Engineer: The target is the tRNA threonylcarbamoyladenosine biosynthesis protein TsaE: MTKLEINSAEDMQKLGASLAKTAKPHDLLLLNGDLGAGKTTMTQGLGRELGIHRPVKSPTFTIVREYREAKMPLFHMDFYRLENDDLSSIDLEGYLAEPGLVVIEWPQLVMNDLPDEFLQLTITRVDDSWDSTKRVVEFNAHGKRNKEWVKDALAEYNR

The starting design is an 82-residue minibinder: QKLSKREVRRRLIEFIALAKAFKDFLMDDDDDVVIGGGENREERIARHRAELLRKEAEVQELLKDNPEEKDQFAELYREEVV

Structure prediction before any mutation:
């Protein structure tokens, strides 16, 4: 398990951009972390690198946002507020089958519905001060592609 | 059971993030949002607003019990939500 220290929102966005630059169609990114930990900040950097110029906003209340204007579509989901009855109305298999990048925040409810291969990031605060921007990002790669993705993304981040 | 200062701050920050997400949802007129379930938008807004008001009441109780957190909470809330 690889860990990366992130010291600012800019660096979190840079990590998102590095993941986007090295992503391939059908990649699945799972983001764990408390509300306010930086999941959407990372996804904003990822979206900008994909050519999405409108703001990437948290999908906590929309559940799913589609960004099809990029060369590789981005399907950004947040299951924080998902209830079991809501899951059946979301065609998760359909999104995973499309050639694009799926990013899921708060994936806990759907873990049993996901394929075996994905990249999972866990973002935690280093301290609890009100203005701290320091985070630790833990990478847990499932499958050969995702182990390569972590290596390529971190190489890009450190360039 | 008294919450640690760490847990109090985590919950306060969590609420600010949730309130900001709701503000963004209210301001969103984007048609590429996928809406599940049988609710129309107004019903979803009403349900989400009621939930947020309930969480806000919980936050007010936390601030009442932890008054030293009030100034920084108010400042961050203003920056992120207002």
């Amino acid at each position: 398990m690889t860990k990366l220290e992130i010291n600012s929102a800019e660096d979190m966005q840079k990590l998102g951009a590095s993941l986007a630059k090295t992503a391939k169609p059908h990649d699945l990114l799972l983001l764990n972390g408390d509300l306010g930990a930086g999941k959407t900040t990372m996804t904003q950097g990822l979206g900008r690198e994909l050519g999405i110029h409108r703001p990437v906003k948290s999908p906590t209340f929309t559940i799913v946002r589609e960004y099809r204007e990029a060369k590789m579509p981005l399907f950004h989901m947040d299951f924080y507020r998902l209830e079991n009855d809501d899951l059946s109305s979301i065609d998760l298999e359909g999104y995973l089958a499309e050639p694009g990048l799926v990013v899921i925040e708060w994936p806990q409810l759907v873990m049993n519905d996901l394929p075996d291969e994905f990249l999972q990031l866990t973002i935690t605060r280093v301290d609890d001060s009100w203005d701290s921007t320091k985070r630790v990002v833990e990478f847990n790669a499932h499958g050969k592609r995702n182990k390569e993705w972590v290596k390529d993304a971190l190489a890009e981040y450190n360039r | 059971q008294k919450l640690s200062k760490r847990e109090v701050r985590r919950r306060l920050i969590e609420f600010i993030a949730l309130a900001k997400a709701f503000k963004d949802f209210l301001m969103d007129d984007d048609d590429d949002v996928v809406i599940g379930g049988g609710e129309n938008r107004e019903e979803r807004i009403a349900r989400h607003r009621a939930e947020l008001l309930r969480k806000e009441a919980e936050v007010q109780e936390l601030l009442k019990d932890n008054p030293e957190e009030k100034d920084q909470f108010a400042e961050l809330y203003r920056e992120e939500v207002v």

Where do they meet?

Analyst: The binder's first helix runs past the target's Asp34, Leu35 and Phe61, and joins the third helix around the target's Trp130. The second helix faces the target's Phe61 and Arg81, while an acidic binder loop pairs with the target's Arg54 and Arg65. All structures and outcomes here are computed, and none has been checked by experiment. A mutant replaces the running best, initially the starting design, only if it comes out ahead.

Engineer: What happens with Arg47 to Lys and Leu76 to Val?

Analyst: The mutant comes out level in the prediction. Arg47, in the second helix, sits near the like-charged target Arg81, whereas lysine has no lasting contact. In the third helix, valine preserves leucine's contact with the target's Trp130, which the binder's Ile16 now also meets. Neither mutation is kept.

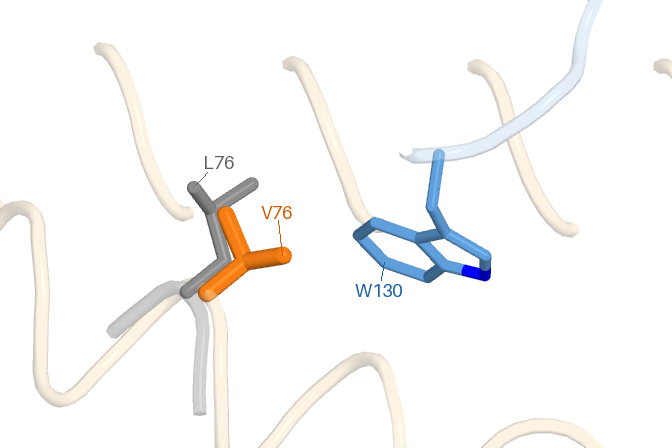
Leu76 to Val beside the target's Trp130, with the old side chain gray, the new one orange and target residues blue. Throughout, dashed lines are the polar contacts of just the one model drawn; only those that persist from model to model count as bonds in the text.

Engineer: And Glu79 to Lys, in the third helix?

Analyst: The prediction is essentially unchanged. Neither side chain engages the target, so the charge reversal probably has little to act on, although the binder's Ile35 picks up a contact with the target's Ile63.

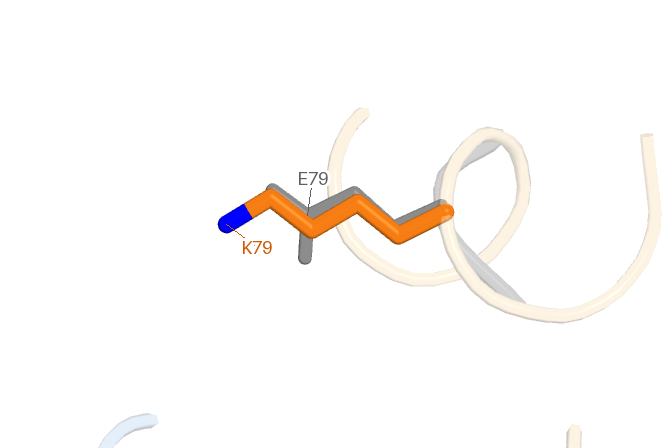
Glu79 to Lys, with no target residue near enough to draw.

Engineer: What about Glu69 to Leu with Leu76 to Ser?

Analyst: This ties with the running best. Position 69 loses its hydrogen bond to the target's Trp130, while Ser76 forms one and stays against the ring, joined by the binder's Ile16. One bond may simply replace the other.

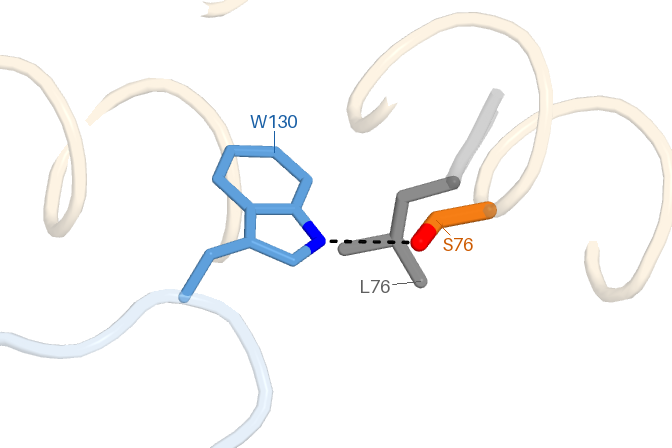
Leu76 to Ser beside the target's Trp130.

Engineer: How do Arg6 to Gln and Leu18 to Ile fare in the first helix?

Analyst: The pair is predicted to destabilize the complex and is dropped. Arg6 forms a salt bridge with the target's Asp128, which neutral glutamine only grazes. Ile18 retains leucine's contacts with the target's Leu35 and Phe61 and adds Tyr80. The lost bridge is a plausible cause, but the two mutations are not separated.

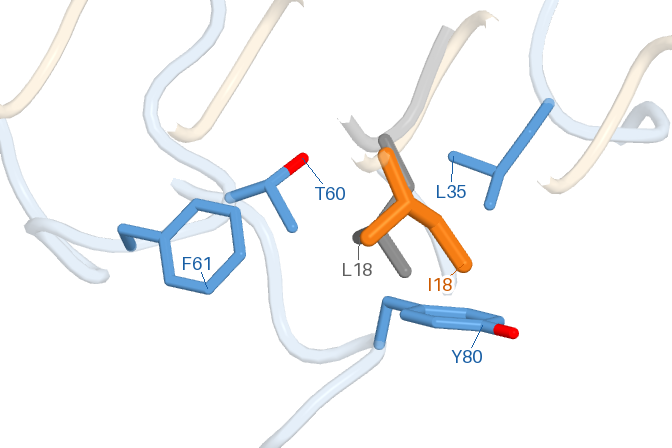
Leu18 to Ile among the target's Leu35, Thr60, Phe61 and Tyr80.

Engineer: What does Ile35 to Val do in the binder's loop?

Analyst: It makes no real difference to the prediction. Isoleucine has no stable partner, while valine settles against the target's Ile63, Val64, Ser89 and Ile90. The contacts do not explain why this brings no gain.

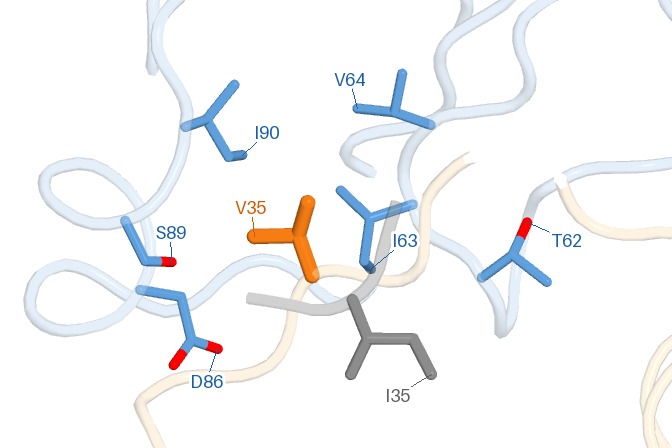
Ile35 to Val near the target's Ile63, Val64, Ser89 and Ile90.

Engineer: And Arg9 to Phe with Val34 to Ile?

Analyst: They come out even with the running best. In the first helix, Arg9 lies against the target's Trp130, and phenylalanine extends that contact to Arg125, Asp128 and Ser129. Loop position 34 just brushes the target's Thr62 either way. Broader contact need not mean a better predicted interface.

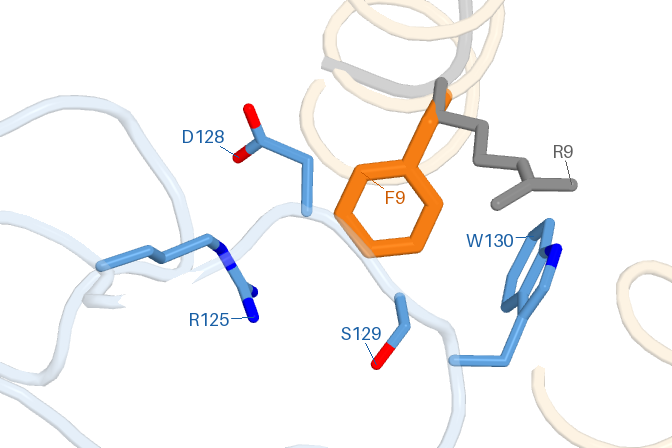
Arg9 to Phe beside the target's Arg125, Asp128, Ser129 and Trp130.

Engineer: What about Ala21 to Asp, in the first helix?

Analyst: That mutant comes out behind in the prediction, so alanine stays. Both residues touch the target's Phe61. Aspartate adds hydrogen bonds to the target's Ser58 and Thr60, but the binder's Asp24 loses contact with the target's Lys57. Confining a charge beside an aromatic ring probably costs more, in shed water, than those bonds repay.

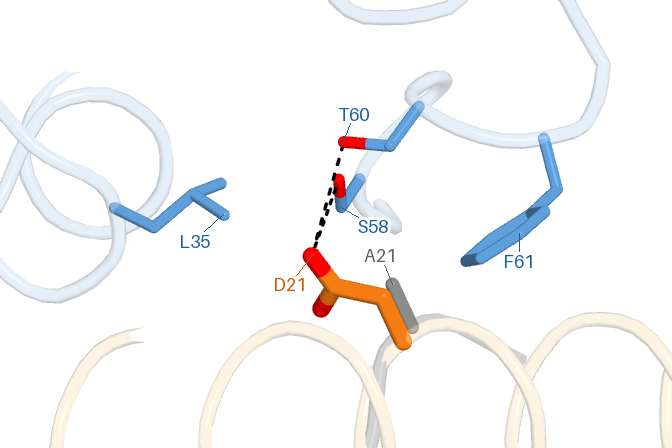
Ala21 to Asp near the target's Ser58, Thr60 and Phe61.

Engineer: How about His48 to Asn and Glu51 to Phe, in the second helix?

Analyst: Together they are predicted to stabilize the complex, and this becomes the running best. Asn48 preserves histidine's contact with the target's Phe61 and hydrogen bond to Arg81, and adds a bond to the Phe61 backbone. Position 51 trades a salt bridge with Arg81 for a ring nestled against the target's Phe61, Tyr80 and Arg81. The binder's Leu18 also reaches Tyr80, and its Arg10 pairs with the target's Asp34. Covering the aromatic patch plausibly helps, though the credit belongs to the pair.

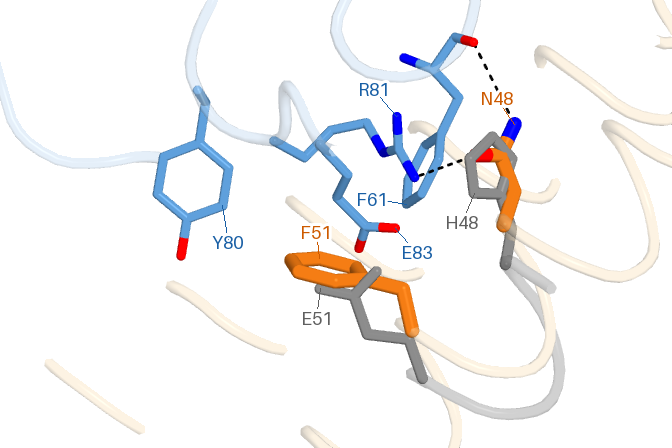
His48 to Asn and Glu51 to Phe by the target's Phe61, Tyr80 and Arg81.

Engineer: What follows from Phe25 to Val, in the first helix?

Analyst: The prediction holds steady. Phenylalanine rests on the target's Phe61 and Thr62, while the smaller valine only skims them and Arg65, and the binder's Asp32 leaves the target's Glu66. This ring seems dispensable, but the mutation is not adopted.

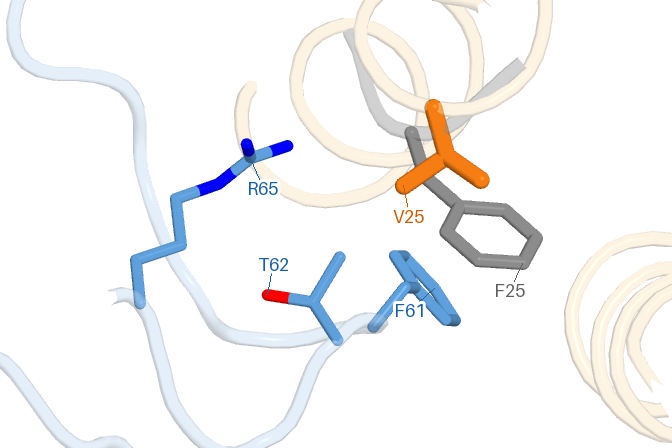
Phe25 to Val near the target's Phe61, Thr62 and Arg65.

Engineer: And Asp28 to Asn with Asp30 to Thr, in the acidic loop?

Analyst: The mutant is on a par with the running best. The aspartates' salt bridges to the target's Arg65 and Arg54, respectively, both disappear. Asn28 lightly meets the target's Lys57 and Arg65, Thr30 has no regular partner, and the binder's Asp32 again leaves the target's Glu66. Water may compete well for these charges, making the bridges worth little.

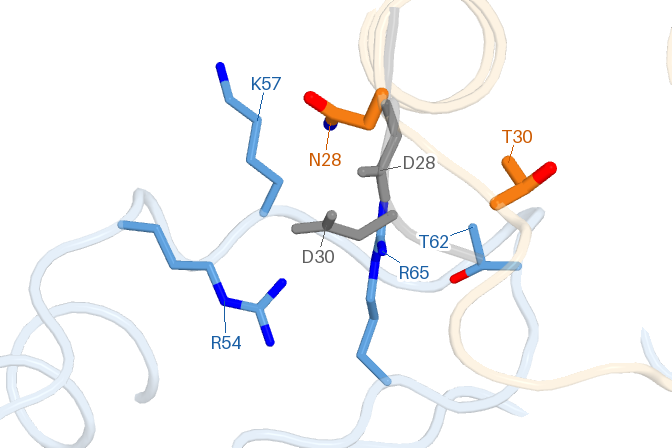
Asp28 to Asn and Asp30 to Thr near the target's Arg54, Lys57 and Arg65.

Engineer: What about Ile13 to Arg and Glu14 to Gln, in the first helix?

Analyst: This pair comes out ahead in the prediction, and both are carried forward. Like isoleucine, Arg13 lies against the target's Trp130, but it also hydrogen bonds to the Asp128 backbone and touches Arg125, despite their shared charge. Glu14 puts a negative charge near the target's Asp34. Glutamine removes it, stays against Asp34 and Leu35, and bonds to the Leu35 backbone. Either the relieved repulsion or the backbone bonds could account for the gain.

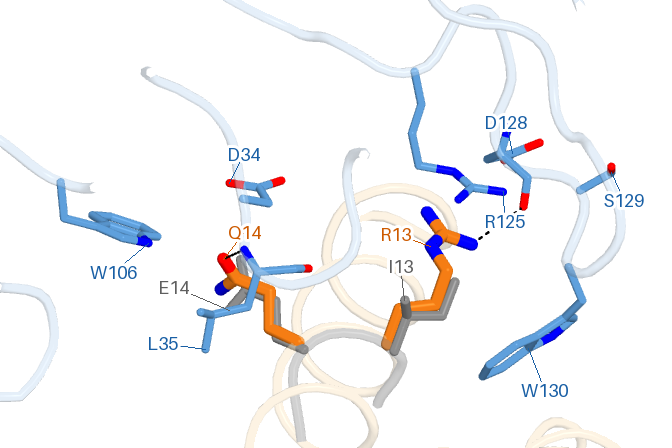
Ile13 to Arg and Glu14 to Gln among the target's Asp34, Leu35, Arg125, Asp128 and Trp130.

Engineer: And Leu76 to His?

Analyst: Histidine is predicted to stabilize the complex and joins the running best. It keeps leucine's contact with the target's Trp130 and adds a hydrogen bond to Asp131. Elsewhere, the binder's Ile16 meets Trp130 and its Asp32 pairs with the target's Arg65. Valine and serine, in their paired mutants, also touch Trp130 but miss Asp131, so reaching both may be what matters.

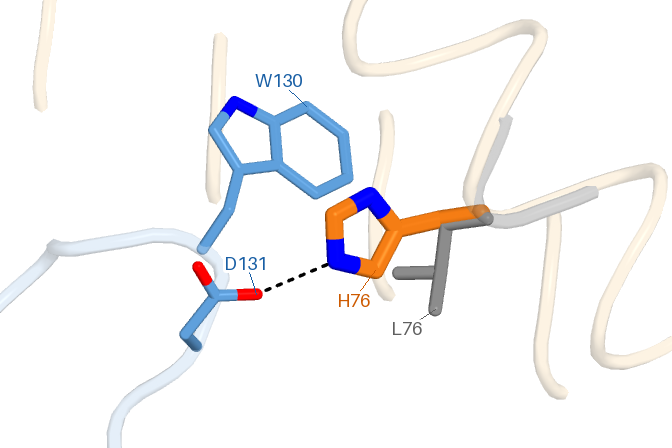
Leu76 to His beside the target's Trp130 and Asp131.

Engineer: What does Ile35 to Val do together with Glu75 to Arg?

Analyst: The result is a draw in the prediction. Ile35 now grazes the target's Thr62 and Ser89, whereas valine sits against Ile63, Val64 and Ile90. In the third helix, Glu75 has no partner, and arginine forms a salt bridge with the target's Asp131. Why these additions bring nothing is unclear.

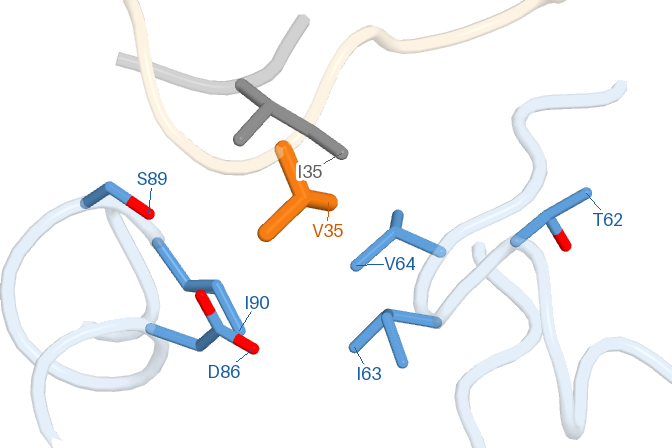
Ile35 to Val near the target's Ile63, Val64 and Ile90.

Engineer: And Ile35 to Val alone, on this running best?

Analyst: Again the prediction hardly moves, so isoleucine stays. Valine exchanges those glancing contacts for the target's Ile63 and Ile90, while salt bridges from the binder's Asp30 and Arg47 to the target's Arg54 and Glu83 lapse. Gains and losses may cancel.

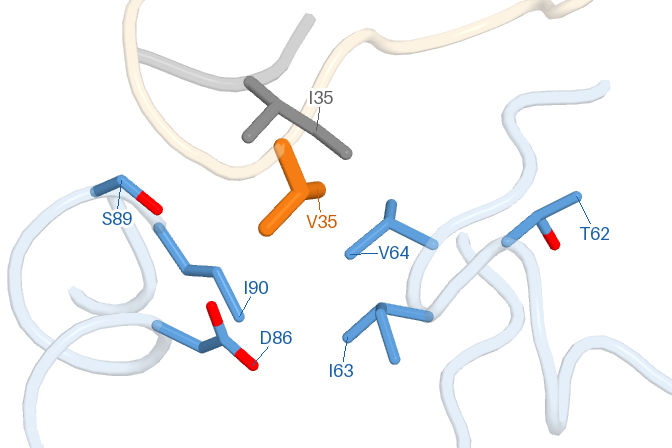
Ile35 to Val beside the target's Ile63 and Ile90.

Engineer: How do Arg10 to Gln and Phe51 to Val fare?

Analyst: They come out behind in the prediction and are discarded. In the first helix, Gln10 reduces a salt bridge with the target's Asp34 to a hydrogen bond, and the binder's Gln14 switches its bond from the target's Leu35 backbone to Asp34. Val51 keeps the target's Phe61 but loses Tyr80 and Arg81. The binder's Asn48 also loosens against Arg81, and its Asp30 bridge lapses. This fits a need for a large ring at 51, though the arginine's loss may contribute.

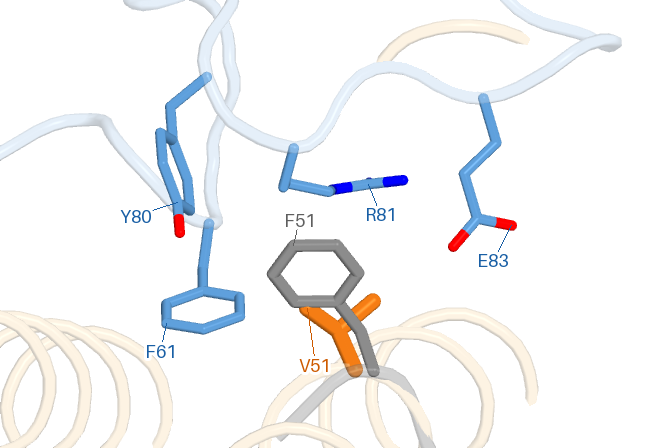
Phe51 to Val by the target's Phe61, Tyr80 and Arg81.

Engineer: What about Gly38 to Leu with Phe73 to Tyr?

Analyst: The mutant is neither ahead nor behind in the prediction. Loop position 38 stays clear of the target, and either ring at 73, in the third helix, meets the target's Trp130, so the hydroxyl seems tolerated. The binder's Val33, Arg47 and Asn48 shed contacts with the target's Thr62, Glu83 and Arg81, respectively, at no evident cost.

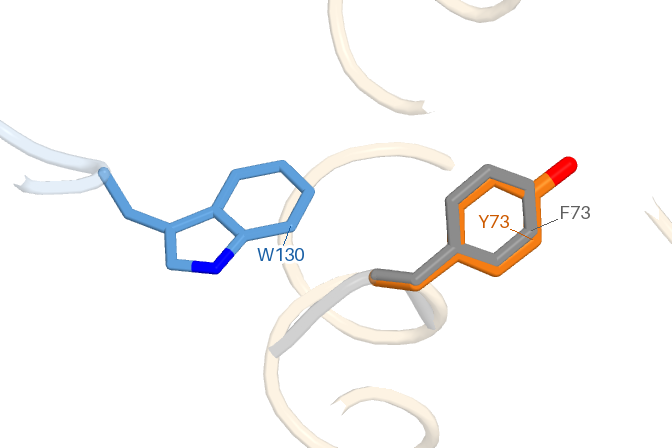
Phe73 to Tyr beside the target's Trp130.

Engineer: And Phe22 to Tyr with Gly37 to Ala?

Analyst: These leave the prediction much as it is. Tyr22, in the first helix, rests against the target's Phe61 as phenylalanine does, and Ala37 gives the loop a faint new contact with the target's Ser89. The binder's Asp30 bridge goes and its Asn48 loosens against the target's Arg81, apparently without consequence.

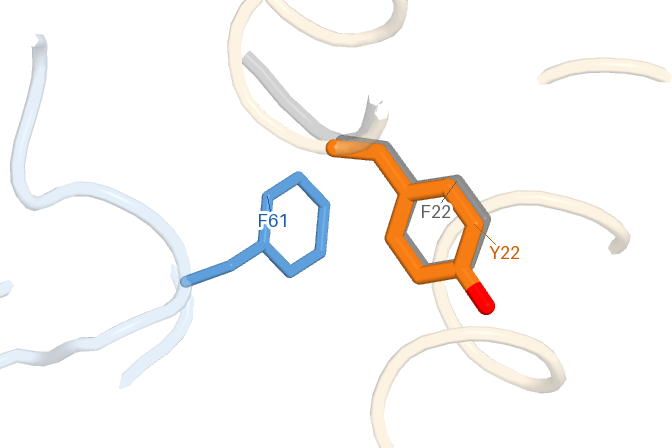
Phe22 to Tyr beside the target's Phe61.

Engineer: Which design is best overall?

Analyst: The one carrying Ile13 to Arg, Glu14 to Gln, His48 to Asn, Glu51 to Phe and Leu76 to His. It comes out far ahead of the start, with a confidently predicted interface: QKLSKREVRRRLRQFIALAKAFKDFLMDDDDDVVIGGGENREERIARNRAFLLRKEAEVQELLKDNPEEKDQFAEHYREEVV

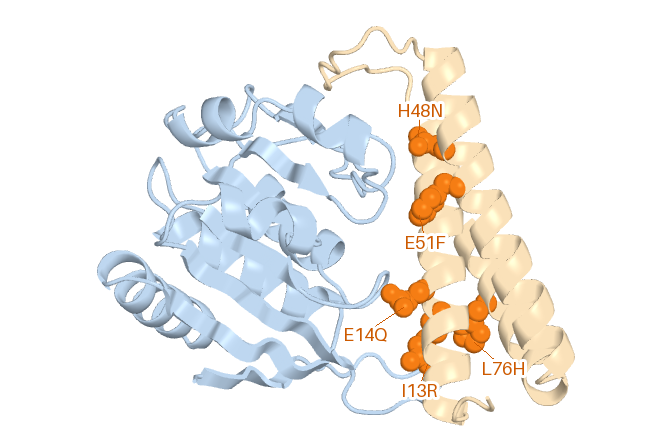
The final complex, with the target pale blue, the binder pale orange and side chains that differ from the start as orange spheres.

Engineer: So what does this target want from a binder?

Analyst: The predictions favor covering two aromatic patches and hydrogen bonding around their edges. At the target's Phe61, Tyr80 and Arg81, they favor a large ring at binder position 51 together with asparagine at 48, supported by Leu18 and a small, uncharged residue at 21. At the target's Trp130, they favor side chains that touch the ring while bonding nearby: His76 to Asp131 and Arg13 to the Asp128 backbone. Between the patches, they favor neutral Gln14 and positive Arg10 facing the target's Asp34. Apart from histidine at 76 and the cost of aspartate at 21, these preferences rest on paired mutations.

The predictions disfavor that aspartate, and the pairs that strip arginine from 6 while changing Leu18, or from 10 while shrinking Phe51. They are largely indifferent to the changes tried in the binder's loop, even when contacts are added or salt bridges removed.